# Editing a nanobody against a betaproteobacterial copper-binding protein

The target is a copper-binding protein from Betaproteobacteria: MKLIHRITTLATLSTMLFALPAMAADGKHVVGDHHKSKYGGVLQEVKEVQYELVAKSDSIAIFVEDHGKKVDSKGATAKVTLLTGKEKSEVMLLPAGENKLQAIGKFDVKSGTKVVSVVTLAGKSGVTARFVVP

The starting binder is a nanobody (VHH): QVQLQESGGGLVQAGGSLRLSCTTSGFTSSTGVLSWFRQAPGEEREFVGAIWLDDGRTYYADSVKGRFTISRDNAKNTFYLQMNSLKTEDTAVYYCAAVENVKVFYYTDSAFDYWGQGTQVTVSS

Backbone model:
């Protein structure tokens, strides 16, 4: 069985026309420690689900938790857009065990890289989470 | 036709070291990934580590990071898995695998087009 998700995305100059969900959906007003990362990345919360981005030059990963419990990544995907300076790229993340979605590659990731992810859990609508790589 | 053949498996004591070899031939591209996978009895095949054909960068599964090292000798068309600090949990059949012309890959075995036959590694306590 061959993986049909060998996705290489050329950078395109594309004006993003989709309405970005409000950053207030990142859960900043949730009681508790909603800014504490568990995987060494950047945490965002959307409707009580925690998405943690770990973005490196060799790997893009998103970990998903709900009320602090791992959410199974089977059947899920994430479409991730990286913006580093003027360079835009897209990559699809696939299940990588437990609560992790991941792609392994060569990525232009630097401090200040903006990341837009659309995470689609099995049987659910896509959820947008936005990050800035520190 | 890309062809892969593993060698170097065997029995080793926990805490010991072993080096696996994968002889390669038939690549038509300088881009792609060479990888090691392993499969313990009753388990799914799992990713161990990889090396990029073009620049020799490596990537490892967390379970082996710091203990296993992948290297390549282009003159011999061979890449290696050096396994140190072996644990009984490392007991498995080890496979080398390859894929050409990709910019990303995934932990799944379906991300790789070519496979060796496997070599048994047994780590005794």
């Amino acid at each position: 069985m061959k993986l049909i998700h060998r996705i290489t995305t050329l950078a395109t100059l594309s004006t993003m026309l989709f309405a970005l969900p409000a950053m207030a959906a990142d859960g900043k007003h949730v009681v508790g420690d909603h800014h504490k990362s568990k995987y060494g990345g950047v945490l965002q919360e959307v409707k009580e689900v925690q998405y943690e981005l770990v973005a490196k030059s060799d790997s893009i990963a998103i970990f998903v938790e709900d009320h602090g419990k791992k959410v199974d990544s089977k059947g899920a995907t994430a479409k991730v857009t990286l913006l580093t300076g003027k360079e835009k790229s897209e990559v699809m993340l696939l299940p990588a065990g437990e609560n992790k979605l991941q792609a392994i590659g060569k990525f232009d990731v630097k401090s200040g890289t903006k990341v837009v992810s659309v995470v689609t859990l099995a049987g659910k609508s896509g959820v947008t989470a936005r990050f800035v790589v520190p | 036709q890309v062809q892969l053949q593993e060698s170097g498996g065997g029995l080793v004591q926990a805490g010991g070291s072993l080096r696996l070899s994968c002889t390669t031939s038939g690549f038509t591209s300088s881009t792609g990934v060479l990888s090691w996978f392993r499969q313990a009895p009753g388990e799914e095949r799992e990713f161990v580590g990889a090396i990029w054909l073009d620049d020799g960068r490596t990537y490892y599964a967390d379970s082996v990071k710091g203990r296993f090292t992948i290297s390549r000798d282009n003159a011999k068309n061979t890449f290696y898995l050096q396994m140190n600090s072996l644990k009984t949990e490392d007991t498995a059949v080890y496979y080398c695998a390859a894929v050409e012309n990709v910019k990303v890959f995934y932990y799944t075995d379906s991300a790789f087009d070519y496979w060796g036959q496997g070599t048994q590694v047994t780590v005794s306590s």

The site consists mainly of target strands around Leu94 and Ile104 and the loop carrying Lys106. The binder's CDR2 loop surrounds that lysine, while CDR3 lies against the strands and reaches the target's N-terminal segment. Numbering is sequential along each chain and follows no antibody scheme.

All structures and outcomes here are computed, and none is measured in an experiment. Each trial edits the incumbent, the best design so far.

## V104F

Binder Val104, in CDR3, rests against target Phe107. What does a larger, aromatic side chain do here?

Predicted affinity is far higher, and V104F enters the incumbent. The ring lies against target Val91, while binder Val102 and Phe112 gain contacts with target His5 and Lys2, respectively. Phenylalanine probably fills this hydrophobic patch better.

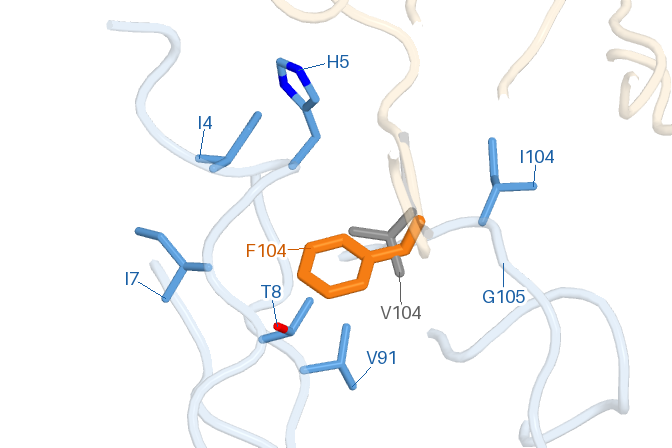
V104F, with the old side chain gray, the new one orange and target residues, including Val91 and Ile104, blue. These views use one predicted model apiece and draw its polar contacts as dashes; the description keeps to bonds found in a majority of the models.

## A111R

Binder Ala111, in CDR3, only grazes target Lys2 and His5. Does a long, positive arginine matter?

The ranking hardly moves, so alanine stays. Arginine finds no lasting partner, and the pose shifts, adding a contact with target Leu93 and shedding others near the target's N-terminus. This side chain seems to contribute little.

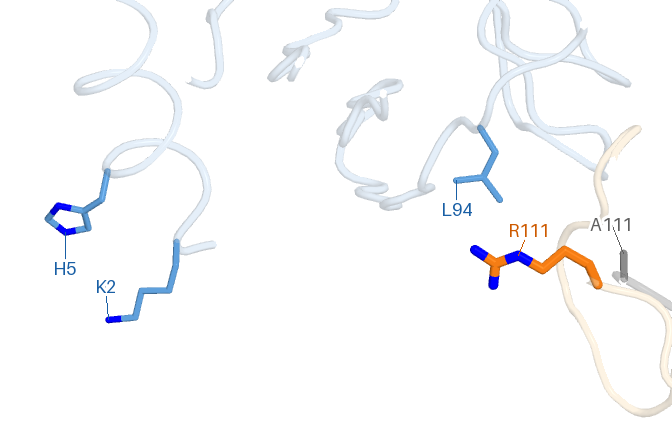
A111R with target Lys2, His5 and Leu94.

## Y59E

In CDR2, binder Tyr59 touches target Asp58, Ser59 and Ile104 and hydrogen-bonds to target Gln102. Can glutamate take its place?

Computed binding goes down sharply, and tyrosine remains. The variant cannot be placed reliably on the target. Plausibly, it suffers both from losing the ring and from bringing a negative charge near target Asp58.

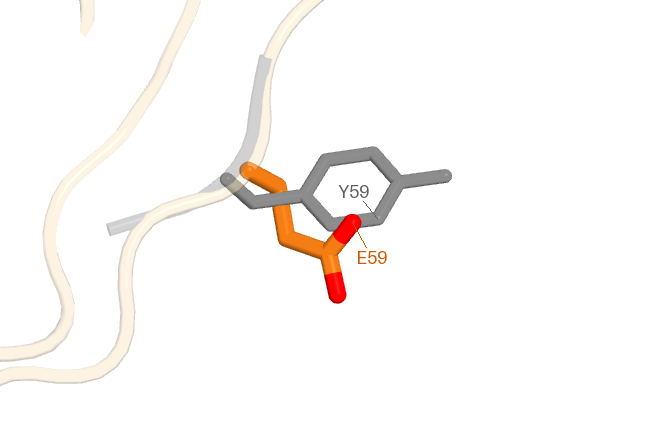
Y59E, with the earlier binder overlaid on the new pose and no target residue near enough to draw.

## Y106V

Binder Tyr106, in CDR3, contacts target Ile4, His5, Leu94, Gln102 and Ala103 and hydrogen-bonds to the backbone of target Met92. How does a compact valine compare?

It ranks far lower and is dropped. No dependable pose emerges, perhaps because valine has neither the reach to cover this surface nor a side-chain group for the hydrogen bond.

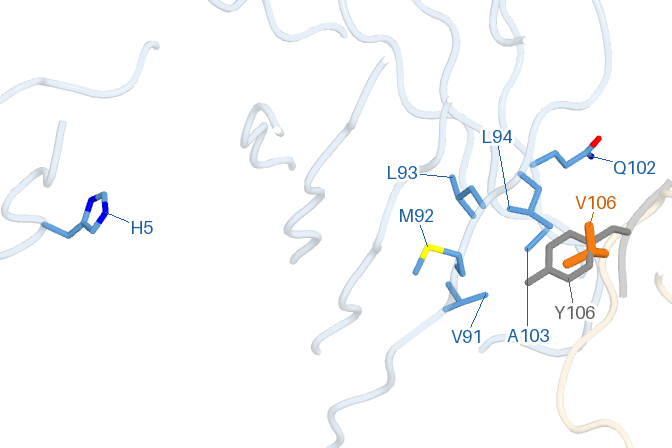
Y106V with target residues including Met92, Leu94 and Ala103.

## F104M

Binder Phe104 leans on target Val91. Will methionine, also hydrophobic, serve there?

Predicted affinity is far lower, so phenylalanine stays. The variant's placement is uncertain, but the result suggests that a flexible chain cannot stand in for a flat, rigid ring.

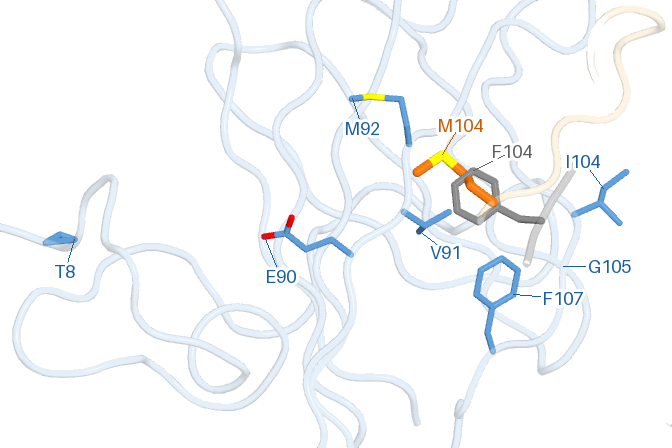
F104M with target residues including Val91, Met92 and Phe107.

## F112Y

Binder Phe112, in CDR3, hydrogen-bonds through its backbone to target Lys2. What follows from adding a hydroxyl to its ring?

The modelled interface deteriorates severely, leaving no trustworthy pose, and the edit is discarded. The contacts do not explain this, since tyrosine offers the same backbone.

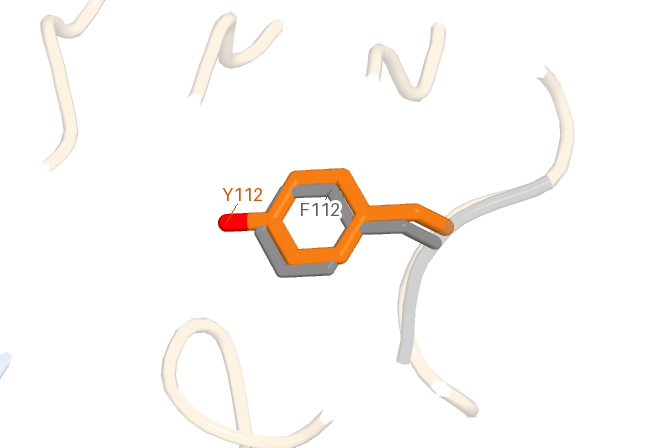
F112Y, with the earlier binder superimposed on the new pose and no target residue within drawing range.

## F104Q

The ring of binder Phe104 still meets target Val91. How does a polar, uncharged glutamine fare?

Computed binding drops steeply, and the incumbent stands. The binder has no well-defined position. An amide is probably a poor partner for valine, which cannot replace the hydrogen bonds it would make with water.

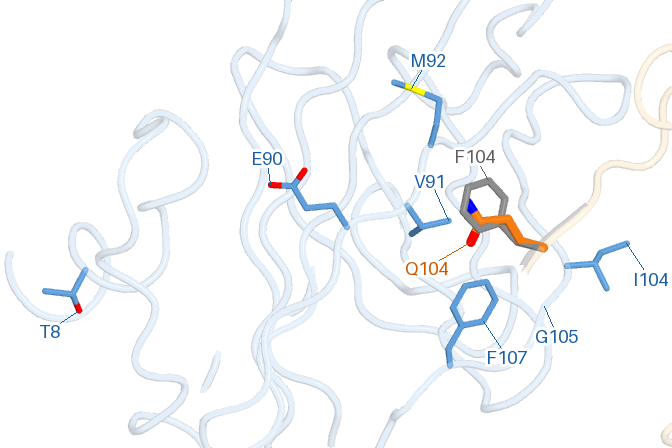
F104Q with target residues including Glu90, Val91 and Phe107.

## S110G

Binder Ser110, in CDR3, makes a backbone hydrogen bond to target Lys2. What if glycine removes its side chain?

Predicted affinity is about the same, and serine is retained. Glycine merely brushes that lysine, binder Phe112 loses its own bond to it, and binder Val102 leaves target Arg6. These N-terminal contacts appear to count for little.

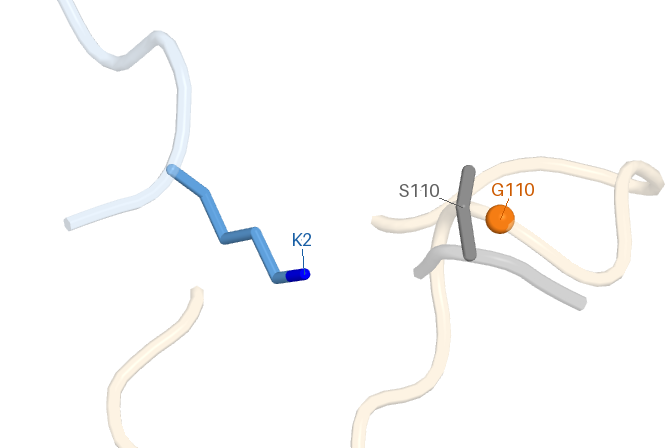
S110G with target Lys2.

## F105Y

Binder Phe105, in CDR3, lies against target Ile104, and their backbones share a hydrogen bond. Does tyrosine change anything?

The design ranks far lower and is set aside. The hydroxyl may be hard to accommodate in nonpolar surroundings, though without a reliable pose this is conjecture.

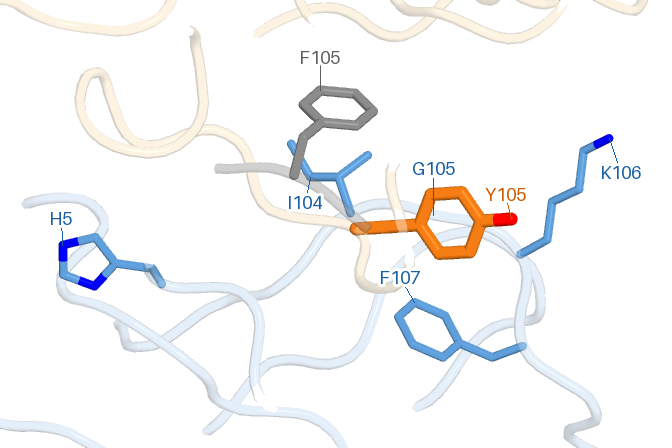
F105Y with target residues including Ile104, Gly105 and Lys106.

## T108Q

Binder Thr108, in CDR3, has no consistent contact with the target. What happens with a longer polar side chain?

Computed binding goes up, and T108Q joins the incumbent. Glutamine reaches target Leu94, while the pose shifts and binder Val102 and Lys103 give up their contacts with the target's N-terminal segment. The added reach toward the strand probably outweighs those losses.

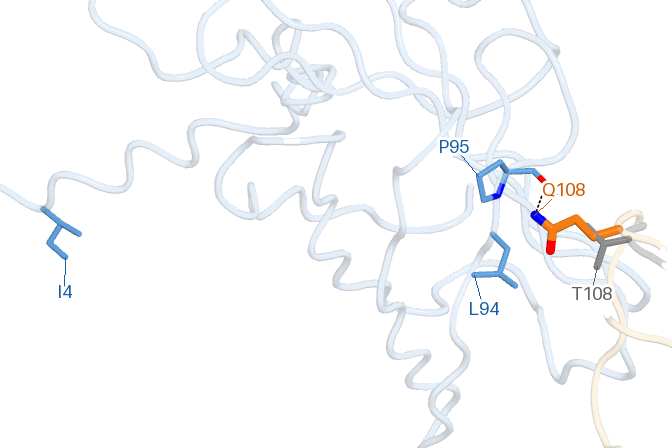
T108Q with target Ile4, Leu94 and Pro95.

## F104R

Binder Phe104 now touches both Val91 and Phe107 of the target. Is arginine an alternative?

Predicted affinity is much lower, and the edit is not kept. No clear pose forms, likely because a charged group is costly to bury against these hydrophobic residues.

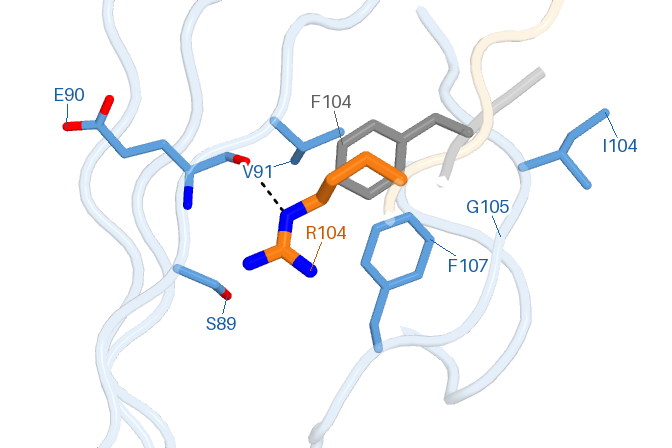
F104R with target residues including Glu90, Val91 and Phe107.

## F105W

Binder Phe105 holds target Ile104 through packing and a backbone hydrogen bond. What does a bigger ring bring?

The variant ranks lower, so phenylalanine remains. Tryptophan preserves both interactions, but the pose moves: binder Arg57 leaves target Lys106 for a salt bridge with target Asp58, which binder Tyr59 stops touching. Together with the tyrosine result, this suggests a snug fit that tolerates additions to the ring poorly.

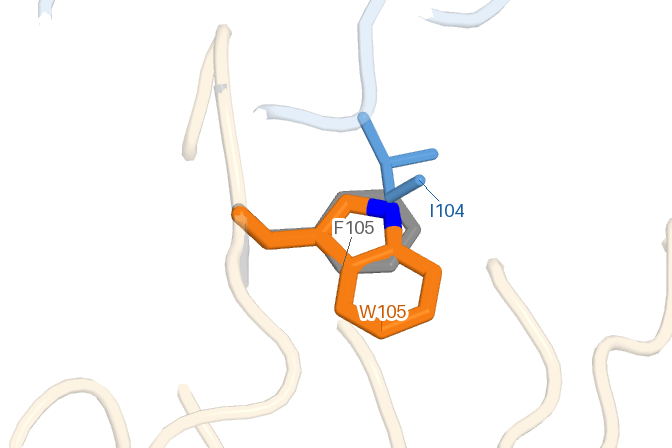
F105W with target Ile104.

## Y106H

Binder Tyr106 now covers target Met92, Leu94, Gln102 and Ala103, still bonding to the methionine's backbone. How does histidine's smaller ring do?

Computed binding is essentially unchanged, and tyrosine stays. In a shifted pose, histidine keeps the hydrogen bond and the packing against target Leu94 and Ala103. A ring that can donate a hydrogen bond, which valine lacks, seems to be what matters.

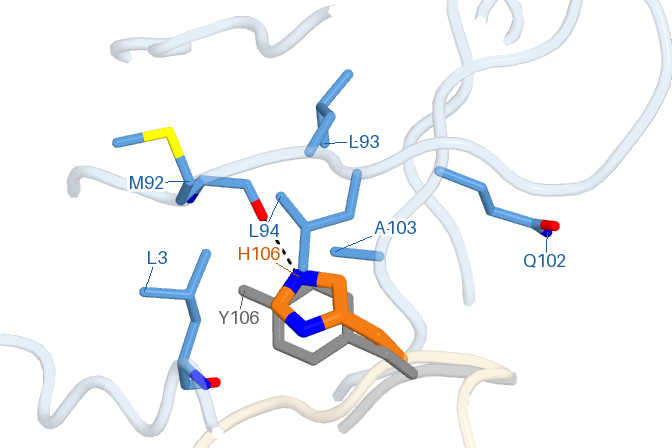
Y106H, with the earlier binder overlaid on the new pose, among target residues including Met92, Leu94 and Ala103.

## Y107V

Binder Tyr107, in CDR3, sits against target Ala96 and Ile104. What comes of shrinking it to valine?

The modelled interface improves, and Y107V is carried forward. Valine touches only target Ala96. A lost contact does not account for the gain, though a compact side chain may settle more easily here.

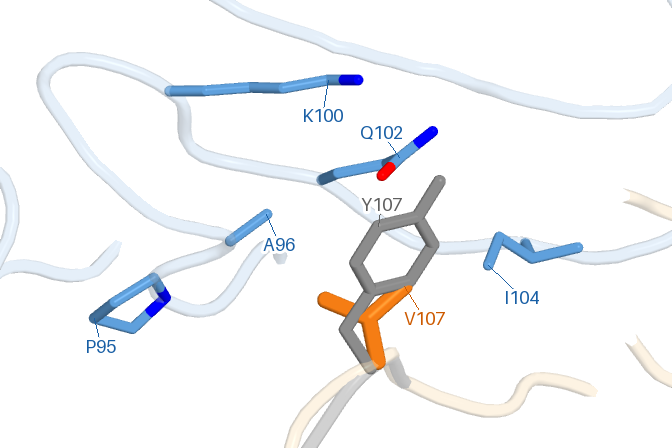
Y107V with target residues including Pro95, Ala96 and Ile104.

## Q108W

Binder Gln108 contacts target Leu94 and now hydrogen-bonds to the backbone of target Pro95. How does bulky tryptophan compare?

Predicted affinity is lower, and glutamine is kept. Tryptophan retains the hydrogen bond but rests on the proline instead of the leucine. Contact with target Leu94, which threonine also lacks, may be glutamine's advantage.

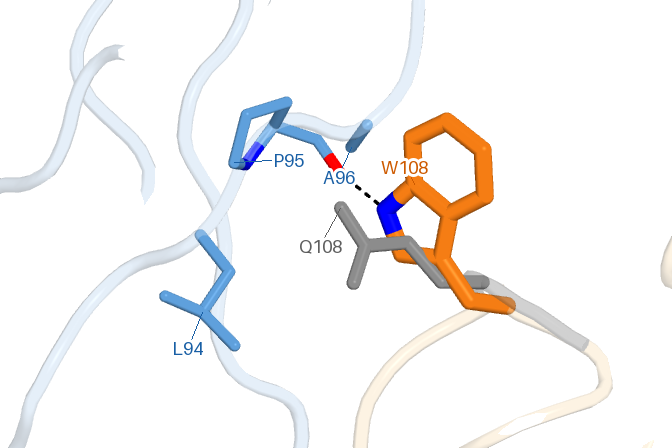
Q108W with target Leu94, Pro95 and Ala96.

## W52E

Binder Trp52, in CDR2, lies over target Gly105 and Lys106. What if glutamate offers that lysine an opposite charge?

Computed binding falls a long way, leaving the incumbent in place. The salt bridge forms, but the ring's packing disappears and binder Tyr59 loses target Ser59. Binder Asp54 and Asp55 already pair with the lysine, so another acid probably cannot repay the loss.

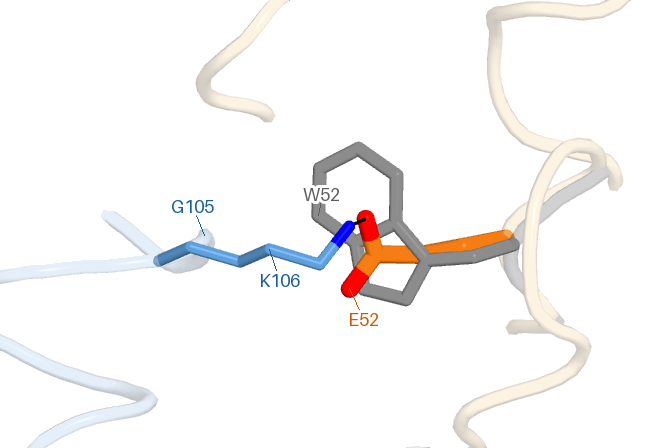
W52E, with the earlier binder superimposed on the new pose, beside target Gly105 and Lys106.

## V104F+Y107V+T108Q

The best design overall ranks far higher than the start and has a confidently predicted interface: QVQLQESGGGLVQAGGSLRLSCTTSGFTSSTGVLSWFRQAPGEEREFVGAIWLDDGRTYYADSVKGRFTISRDNAKNTFYLQMNSLKTEDTAVYYCAAVENVKFFYVQDSAFDYWGQGTQVTVSS

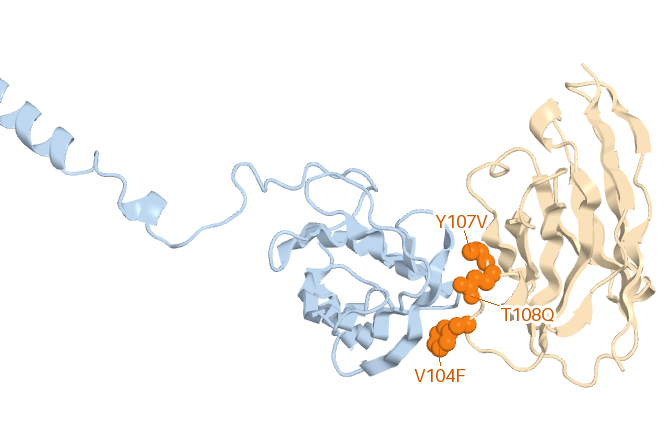
The whole complex, with the target pale blue, the binder pale orange and the side chains of V104F+Y107V+T108Q as orange spheres.

In the binder's CDR2, the predictions favor aromatic packing alongside charge pairing. Trp52 covers target Gly105 and Lys106, binder Asp54 and Asp55 form salt bridges to that lysine, and binder Tyr59 both packs and hydrogen-bonds nearby.

In CDR3, they favor phenylalanine at binder position 104, against target Val91 and Phe107, and at position 105, against target Ile104. Binder position 106 suits tyrosine or histidine, either of which bonds to the backbone of target Met92. A small valine is preferred at binder position 107, beside target Ala96, and glutamine at 108, where it reaches target Leu94 and Pro95.

The same predictions argue against glutamate at binder positions 52 and 59, non-aromatic side chains at 104, valine at 106, tryptophan at 105 or 108, and even an added ring hydroxyl at 105 or 112.